Scientist: How does a nanobody grip a site that mixes greasy side chains, charged groups and exposed backbone, when every polar atom it covers has to give up water? The target is a DUF7683 domain-containing protein from Gammaproteobacteria, possibly just one domain of it.

The target sequence: MIFSVMGFHPGRDELVFEHGISLSVADLTPVMQWTNTNECIGVDFRLTAAQALEIERLASVVFPEGLDLYLTSSG

The starting nanobody: QLQLVESGGGLVQAGGSLRLSCTASGSTRIMGWFRQGPGKEREFVASINVYTGSTYYVDSVKGRFTISRDNAKNTLYLQMNSLKSEDTAVYYCAAIGRGSGANYDHWGKGTRVTVSS

Modelled complex:
């Protein structure tokens, strides 16, 4: 399972940012507060500001300001 | 309201192939296929992210099924190869709408696939 973060301008339908993150399900579980691993399969999650900051810290990345951010996966 | 219409189901011999289609009437974030076999609970099969094209497959179909989407036609496909009897199920197209949370909130009525030996 590979994770990435997508970014959109608020109210817009065009993807303007995408960055893969080298974090595991275990790394993300406390950030996302998942109660089981099936929660992340085949879906995406709108990130809160706090979640986005923690993902930036854990993955050593910086996301653009002013975007609606989503965590997504592939596998 | 977002509508999802499946097609392409049918009867096929084991080892054969089918291609399922699903046309969506509106904007989606993620589209996917689920299936429900006789006497079983509905299970996830595959999904595709509409924006990135990234895919996810349940292990039992990896290497045999391919999910894809034609953005211009707003149509989701499932190419099913090397079909096995355990693939017999009603296949449902599902979607996470543009403004939705993390839940598949739109579902088609399903298309039946029967794999005979």
């Amino acid at each position: 399972m590979i994770f990435s973060v997508m970014g959109f301008h608020p109210g817009r339908d065009e993807l303007v940012f995408e960055h893969g993150i080298s974090l595991s399900v275990a790394d993300l579980t406390p950030v996302m507060q998942w109660t089981n691993t099936n929660e992340c399969i085949g879906v995406d999650f709108r990130l809160t500001a706090a979640q986005a900051l923690e993902i930036e810290r854990l993955a050593s990345v910086v996301f653009p300001e002013g975007l609606d951010l989503y965590l997504t996966s592939s596998g | 309201q977002l509508q999802l219409v499946e097609s392409g189901g049918g009867l096929v011999q084991a080892g054969g192939s089918l291609r399922l289609s699903c046309t969506a009437s509106g904007s989606t974030r993620i589209m996917g296929w689920f299936r429900q076999g006789p006497g079983k609970e509905r299970e996830f099969v595959a999904s595709i992210n509409v924006y990135t094209g990234s895919t996810y497959y349940v292990d039992s179909v990896k290497g045999r099924f391919t999910i894809s989407r034609d953005n211009a036609k707003n149509t989701l496909y499932l190419q099913m190869n090397s079909l096995k009897s355990e693939d017999t199920a009603v296949y449902y197209c599902a979607a996470i709408g543009r403004g939705s949370g993390a839940n598949y909130d739109h579902w088609g009525k399903g298309t039946r696939v029967t794999v005979s030996s």

Colleague: It has to match both shape and chemistry. The target's strands present M6, F8, Y70 and T72, and its loops add the hydrophobic I41 and V43 and the acidic D13 and D44. Numbering is sequential along each chain, with no antibody scheme. Every structure here, and every gain, loss or neutral effect, is computed rather than measured. Each trial mutates the template, meaning the best binder so far, and is compared with it.

Scientist: What does T55H do? The binder's T55 shares a backbone-to-backbone hydrogen bond with the target's G75.

Colleague: The variant is about level by the score, so the template stays. H55 only grazes G75, while the binder's S54 meets target S74, and its Y56 gains contact with target G42 and a hydrogen bond to S73. These gains may offset the lost bond.

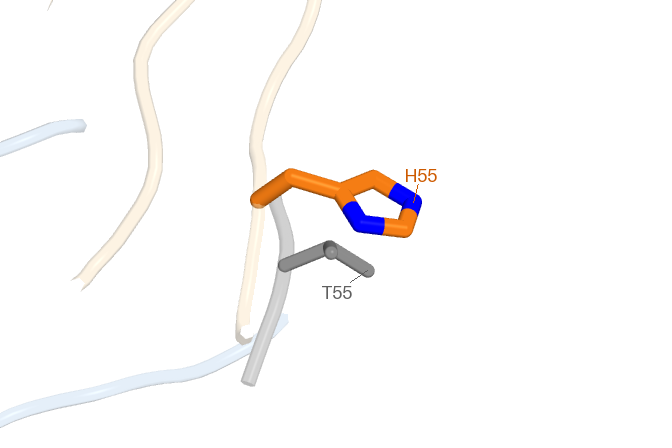
T55H, with no target residue near enough to draw; close-ups show the old side chain in gray, the new one in orange and target residues in blue. Each close-up shows one of several predicted models, with close polar atoms joined by dashes; the discussion ignores those that don't recur across predictions.

Scientist: The binder's I30 rests against the target's V43 and D44. How does I30T fare?

Colleague: It is predicted to diminish binding and is not kept. The variant cannot be placed reliably on the target, so its contacts are unknown. Threonine is branched like isoleucine but smaller and more polar, and probably makes a poorer partner for V43.

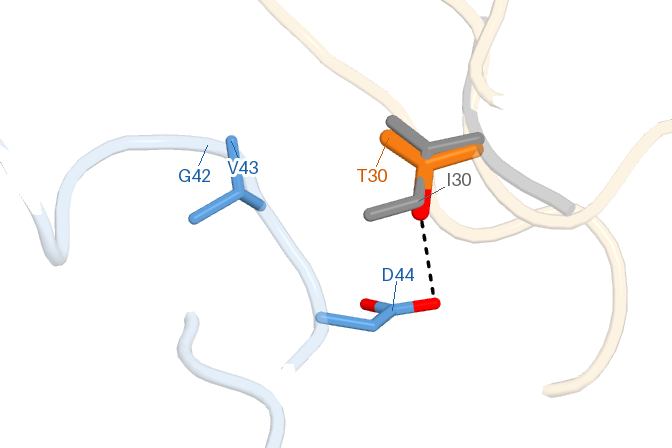
I30T with target residues G42, V43 and D44.

Scientist: What about Y56W together with G99Y? Y56 lies against the target's M1, I41, S74 and G75, and G99 has no steady partner.

Colleague: The pair is far superior by the score and becomes the template. W56 keeps those contacts, adds target G42 and S73, and forms hydrogen bonds with S73, including its backbone. Y99 hydrogen-bonds to target D13 and the backbone of G11. Meanwhile the binder's R29 reaches target M6, and its Y51 loses a hydrogen bond to D13. Both larger rings plausibly cover more surface while supplying a hydrogen-bond donor, but this trial cannot divide the credit.

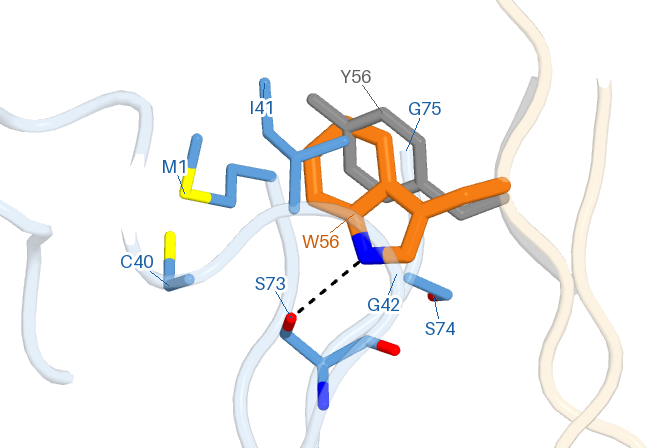
Y56W with target residues including M1, I41, G42 and S73 to G75.

Scientist: The binder's N49 touches target M6 and hydrogen-bonds to T72, and its Y51 leans on target F8 and L15. What happens with N49D and Y51T?

Colleague: They are expected to hurt badly, and neither is carried forward. No dependable binding arrangement emerges. Aspartate may bring an unwelcome charge to a site that already has acids, and threonine is probably too short to replace the ring. Either or both could be responsible.

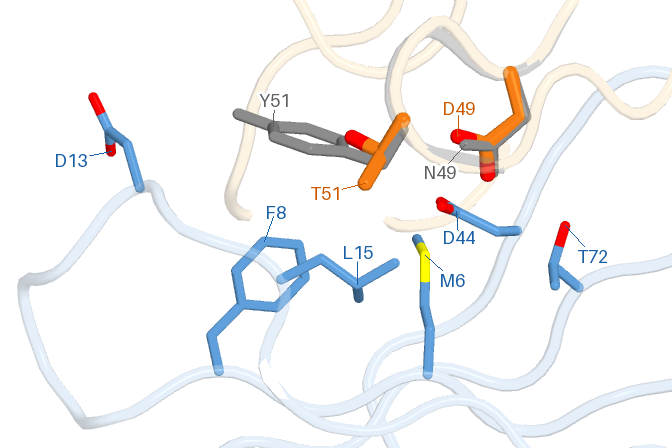
N49D and Y51T laid onto the earlier design's pose, with target residues M6, F8, D13, L15, D44 and T72.

Scientist: And G101R, at a binder glycine with no lasting contact with the target?

Colleague: That is predicted to boost binding, and R101 joins the template. The arginine finds no steady partner either. Nearby, the binder's N103 gains contact with target V43, while its A102 leaves target F45. Replacing a flexible glycine may reshape the loop, though the contacts do not clearly explain the gain.

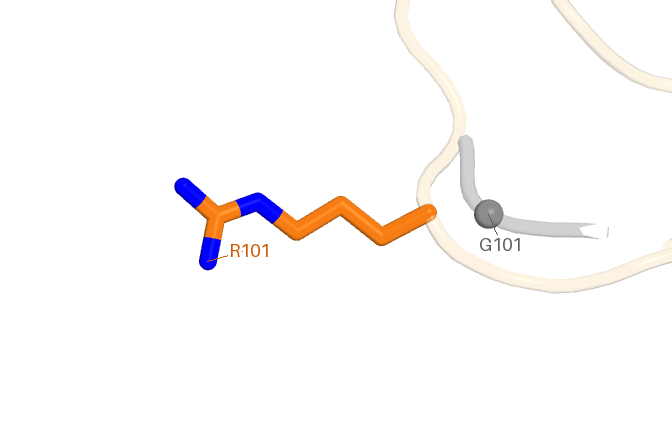
G101R, with no target residue close enough to be drawn.

Scientist: W56 spans the target's M1, I41, G42 and S73 to G75, with hydrogen bonds to S73. What does the reversal W56Y do?

Colleague: By the score it is inferior, so tryptophan stays. Tyrosine retains M1, I41, S74 and G75 but gives up G42 and S73, although the binder's S47 now settles against G42. This isolates position 56, and suggests that the broader indole ring and the bonds to S73 contribute in their own right.

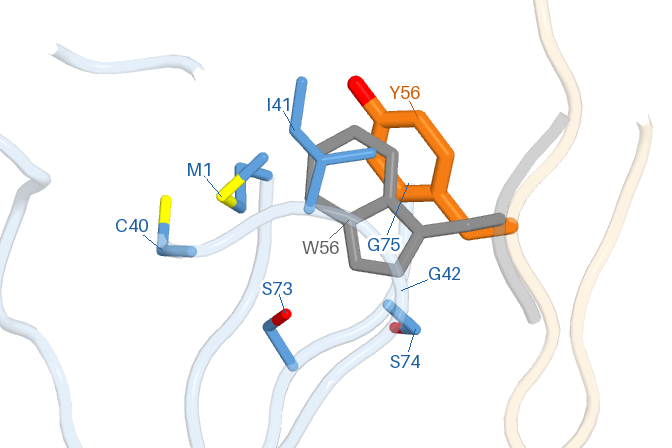
W56Y with target residues including M1, I41, G42 and S73 to G75.

Scientist: Take R29Y with S47G. R29 forms a salt bridge with target D44 and lies along M6 and Y70, while S47 only brushes target G42.

Colleague: Together they are predicted to diminish binding sharply, and the template is unchanged. The variant's placement is uncertain. Tyrosine cannot supply the positive charge that pairs with D44, and glycine might loosen the binder's strand, but the two effects are not separated.

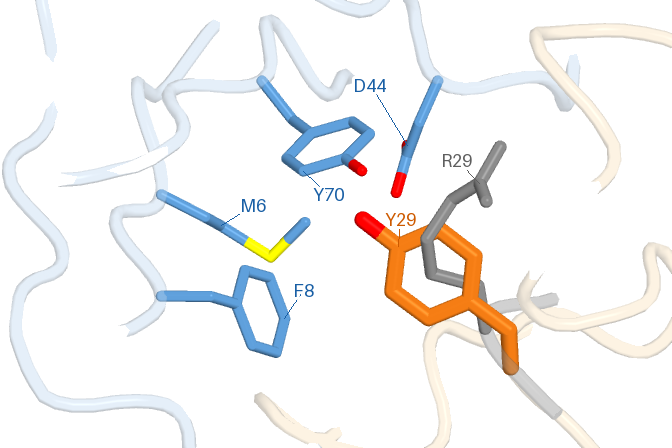
R29Y with target residues M6, F8, D44 and Y70.

Scientist: In this template, Y51 contacts the target's F8 and L15 and hydrogen-bonds to the backbone of D13. What comes of Y51K?

Colleague: It is far inferior by the score and is dropped. There is no trustworthy pose to read contacts from. A flat ring probably suits the hydrophobic F8 and L15 better than a flexible, charged chain, which also fits the earlier pair containing Y51T.

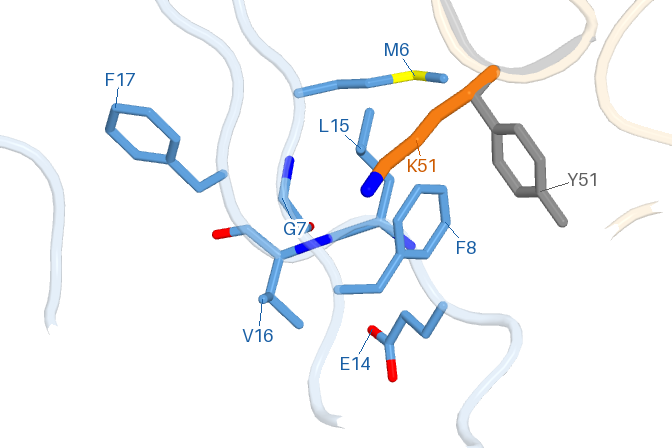
Y51K laid onto the earlier design's pose, with target residues including M6, F8 and L15.

Scientist: How about S47N with N49L? S47 skims target G42, and N49 has its contact with target M6 and its hydrogen bond to T72.

Colleague: This combination is expected to hurt a great deal, so both mutations are left behind. The complex is too uncertain to describe. Leucine's side chain cannot hydrogen-bond to T72, and asparagine may crowd position 47, but neither is tested alone.

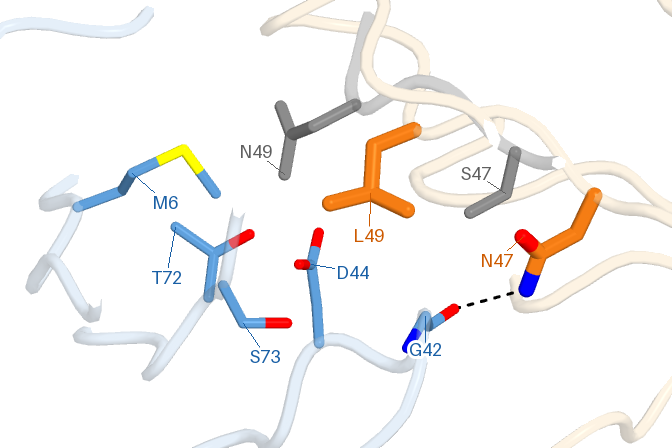
S47N and N49L with target residues M6, G42, D44, T72 and S73.

Scientist: The binder's N103 sits against the target's V43. What is the prediction for N103W?

Colleague: It is predicted to diminish binding greatly, and N103 stays. Tryptophan still touches V43, but the binder's F44 loses target I41, its T52 loses target E18, and its T55 loses the backbone bond to target G75. Binder S54 gains target S74, while R101 comes near the target's R46, a like charge. The bulky ring may shift the whole binder out of its fit.

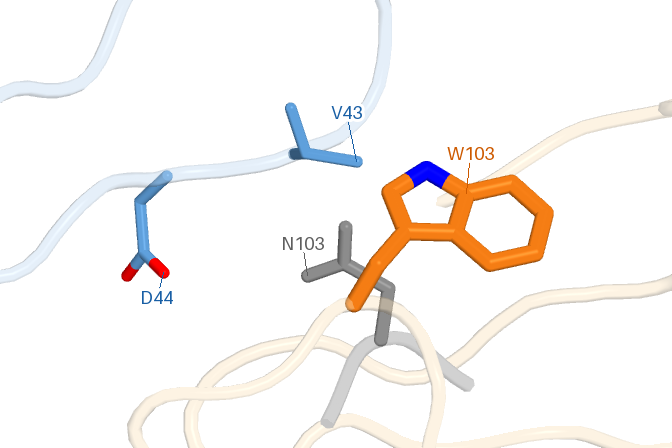
N103W with target residues V43 and D44.

Scientist: What does S47Y do alone, given that the serine hardly reaches target G42?

Colleague: The variant is much inferior by the score and is set aside. Y47 presses against G42 and hydrogen-bonds to the backbone of target S73. However, the binder's F44, T55 and W56 lose their links to target I41, G75 and G42, respectively. The ring seems to win its contacts by displacing its neighbours.

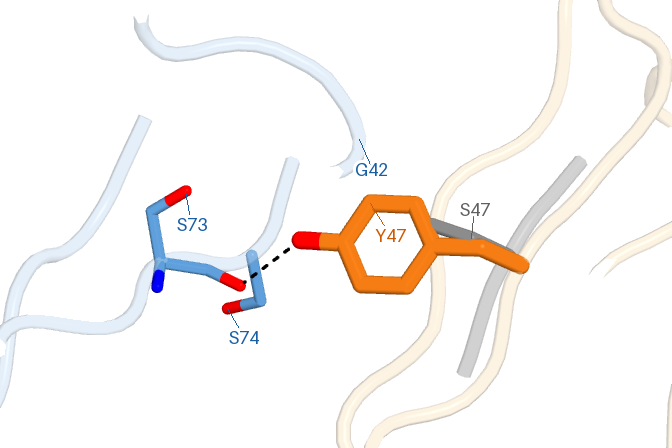
S47Y with target residues G42, S73 and S74.

Scientist: And S47K, with a flexible chain replacing that same light touch on G42?

Colleague: Lysine is expected to hurt severely, so serine remains. K47 also meets G42 and bonds to the S73 backbone, while the binder's W56 loses exactly those interactions and its Y51 loses the bond to the target's D13 backbone. A large residue here probably competes with W56 for the same space.

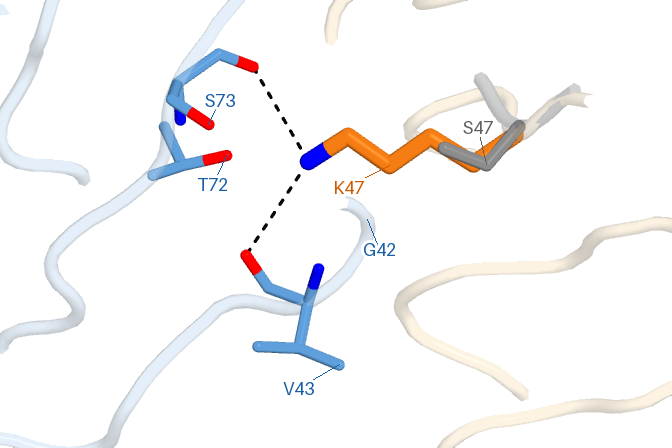
S47K with target residues G42, V43, T72 and S73.

Scientist: R29G takes away the side chain that contacts target M6, Y70 and D44. How does it compare?

Colleague: By the score it is far inferior, and R29 is retained. No reliable pose is found. As a single mutation, it shows that the predictions depend on this position, presumably through the salt bridge and the surface that arginine covers, though glycine may also slacken the loop.

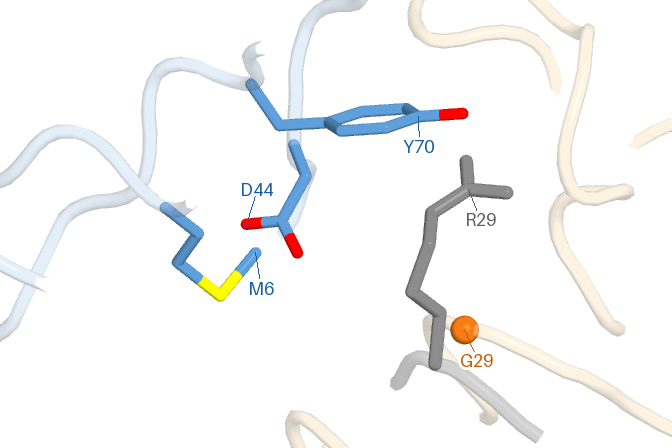
R29G with target residues M6, D44 and Y70.

Scientist: What does I30T do in the present template, where I30 still lies against target V43 and D44?

Colleague: Here it is predicted to diminish binding strongly, and it is again rejected. T30 loses V43 and makes only glancing contact with target G42 and D44. The binder's N49 and Y51 also lose their hydrogen bonds to target T72 and D13. Isoleucine's hydrophobic bulk may help seat those other residues.

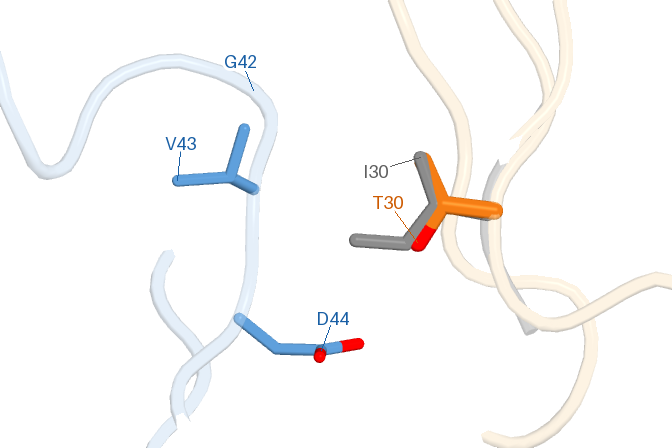
I30T with target residues G42, V43 and D44.

Scientist: Consider S47I with R98K. S47 lightly touches target G42. R98 contacts target F8, forms a salt bridge with D13, and hydrogen-bonds to Y70 and the backbone of R12.

Colleague: The pair is expected to hurt greatly and is not adopted. K98 touches F8 and D13 without any of those polar bonds. I47 rests on G42, while binder F44 loses target I41 and G42, and T55 loses its bond to target G75. Binder Y51 gains a hydrogen bond to D13, and S54 a contact with target S74. Crowding at 47 and lysine's more limited hydrogen bonding could both contribute.

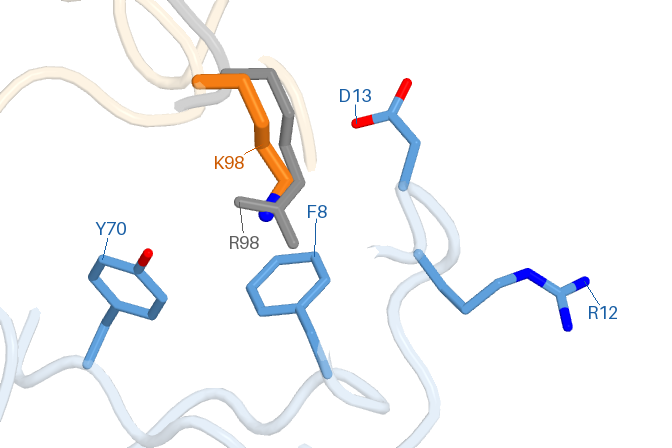
R98K with target residues F8, R12, D13 and Y70.

Scientist: The binder's T52 nestles against target M6 and E18. What follows from T52Y?

Colleague: The result is far inferior by the score, so threonine stays. Y52 keeps E18 and gains contact and a hydrogen bond with target S4, but loses M6. A compact residue may fit better against that methionine, although the contacts do not explain so large a drop.

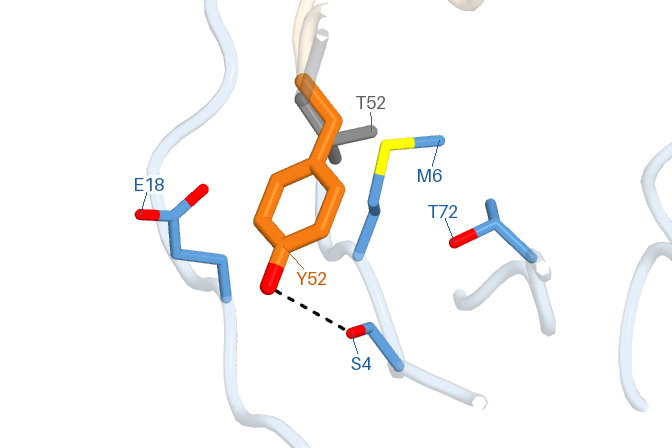
T52Y with target residues S4, M6, E18 and T72.

Scientist: What about R29K plus T55M? R29 pairs with target D44 and touches M6 and Y70, and T55 has its backbone bond to target G75.

Colleague: They are predicted to diminish binding steeply, leaving the template as it is. The binder's position cannot be assigned with confidence. Lysine keeps the charge but may lack arginine's reach, and methionine might disturb the backbone pairing, so the loss cannot be pinned on either.

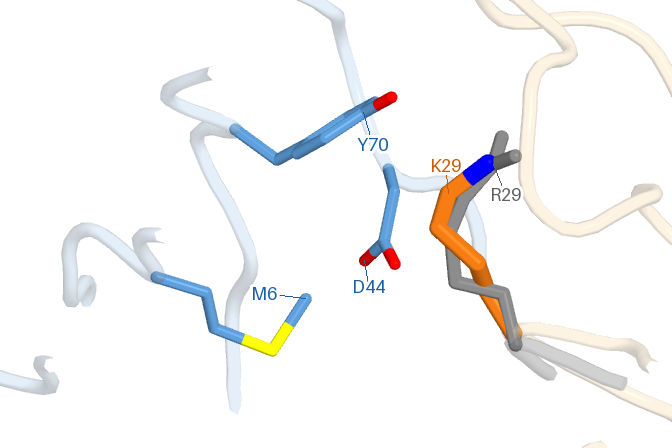
R29K with target residues M6, D44 and Y70.

Scientist: The binder's S54 just grazes target S73 and S74. How does S54G turn out?

Colleague: It is expected to help, and the variant becomes the template. G54 has only faint contact with S74. Elsewhere, binder Y51 gains target M6, and R98 trades its salt bridge with target D13 for a packing contact. Glycine may let the loop turn more easily, but the contacts offer no clear cause.

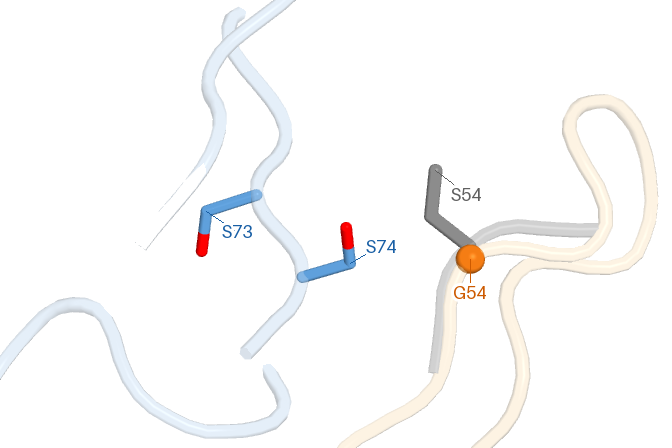
S54G with target residues S73 and S74.

Scientist: Which design is best overall?

Colleague: The one carrying S54G, Y56W, G99Y and G101R. It is far superior to the start by the score, and its interface is predicted with confidence.

Its sequence: QLQLVESGGGLVQAGGSLRLSCTASGSTRIMGWFRQGPGKEREFVASINVYTGGTWYVDSVKGRFTISRDNAKNTLYLQMNSLKSEDTAVYYCAAIGRYSRANYDHWGKGTRVTVSS

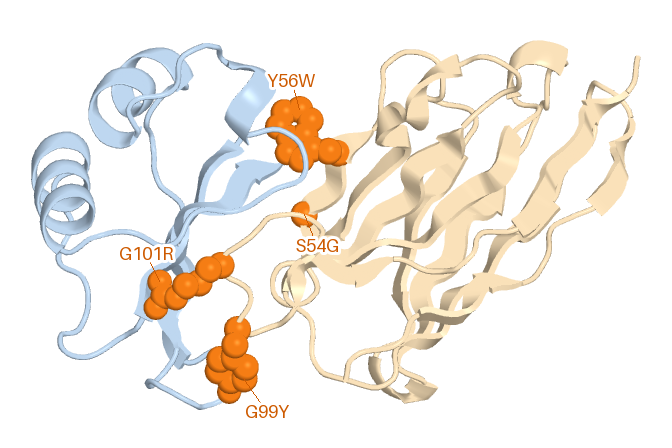
The whole final complex, with the target in pale blue, the binder in pale orange and the side chains that differ from the start as orange spheres.

Scientist: So what does this target want from a binder?

Colleague: The predictions favor tryptophan at binder position 56, covering target I41, G42 and S73 to G75 and hydrogen-bonding to S73. They also favor arginine at 29 against target D44, hydrophobic isoleucine at 30 against V43, a tyrosine ring at 51 over F8 and L15, and compact threonine at 52 beside M6. Single mutations support each of these.

The evidence is less direct for the binder's N49, R98 and Y99, which change only in pairs. In the final model, N49 hydrogen-bonds to target T72, R98 to Y70 and the R12 backbone, and Y99 to the target loop from G11 to D13. Glycine at 54 and arginine at 101 are favored too, perhaps through loop shape, even though R101 ends up near the target's positive R46.

The predictions argue against large side chains at binder position 47, bulky rings at 52 and 103, a smaller polar residue at 30, lysine at 51 and removal of the side chain at 29. They favor added bulk only where the surrounding interface can keep its fit, since a new hydrogen bond can come at the cost of several neighbouring contacts.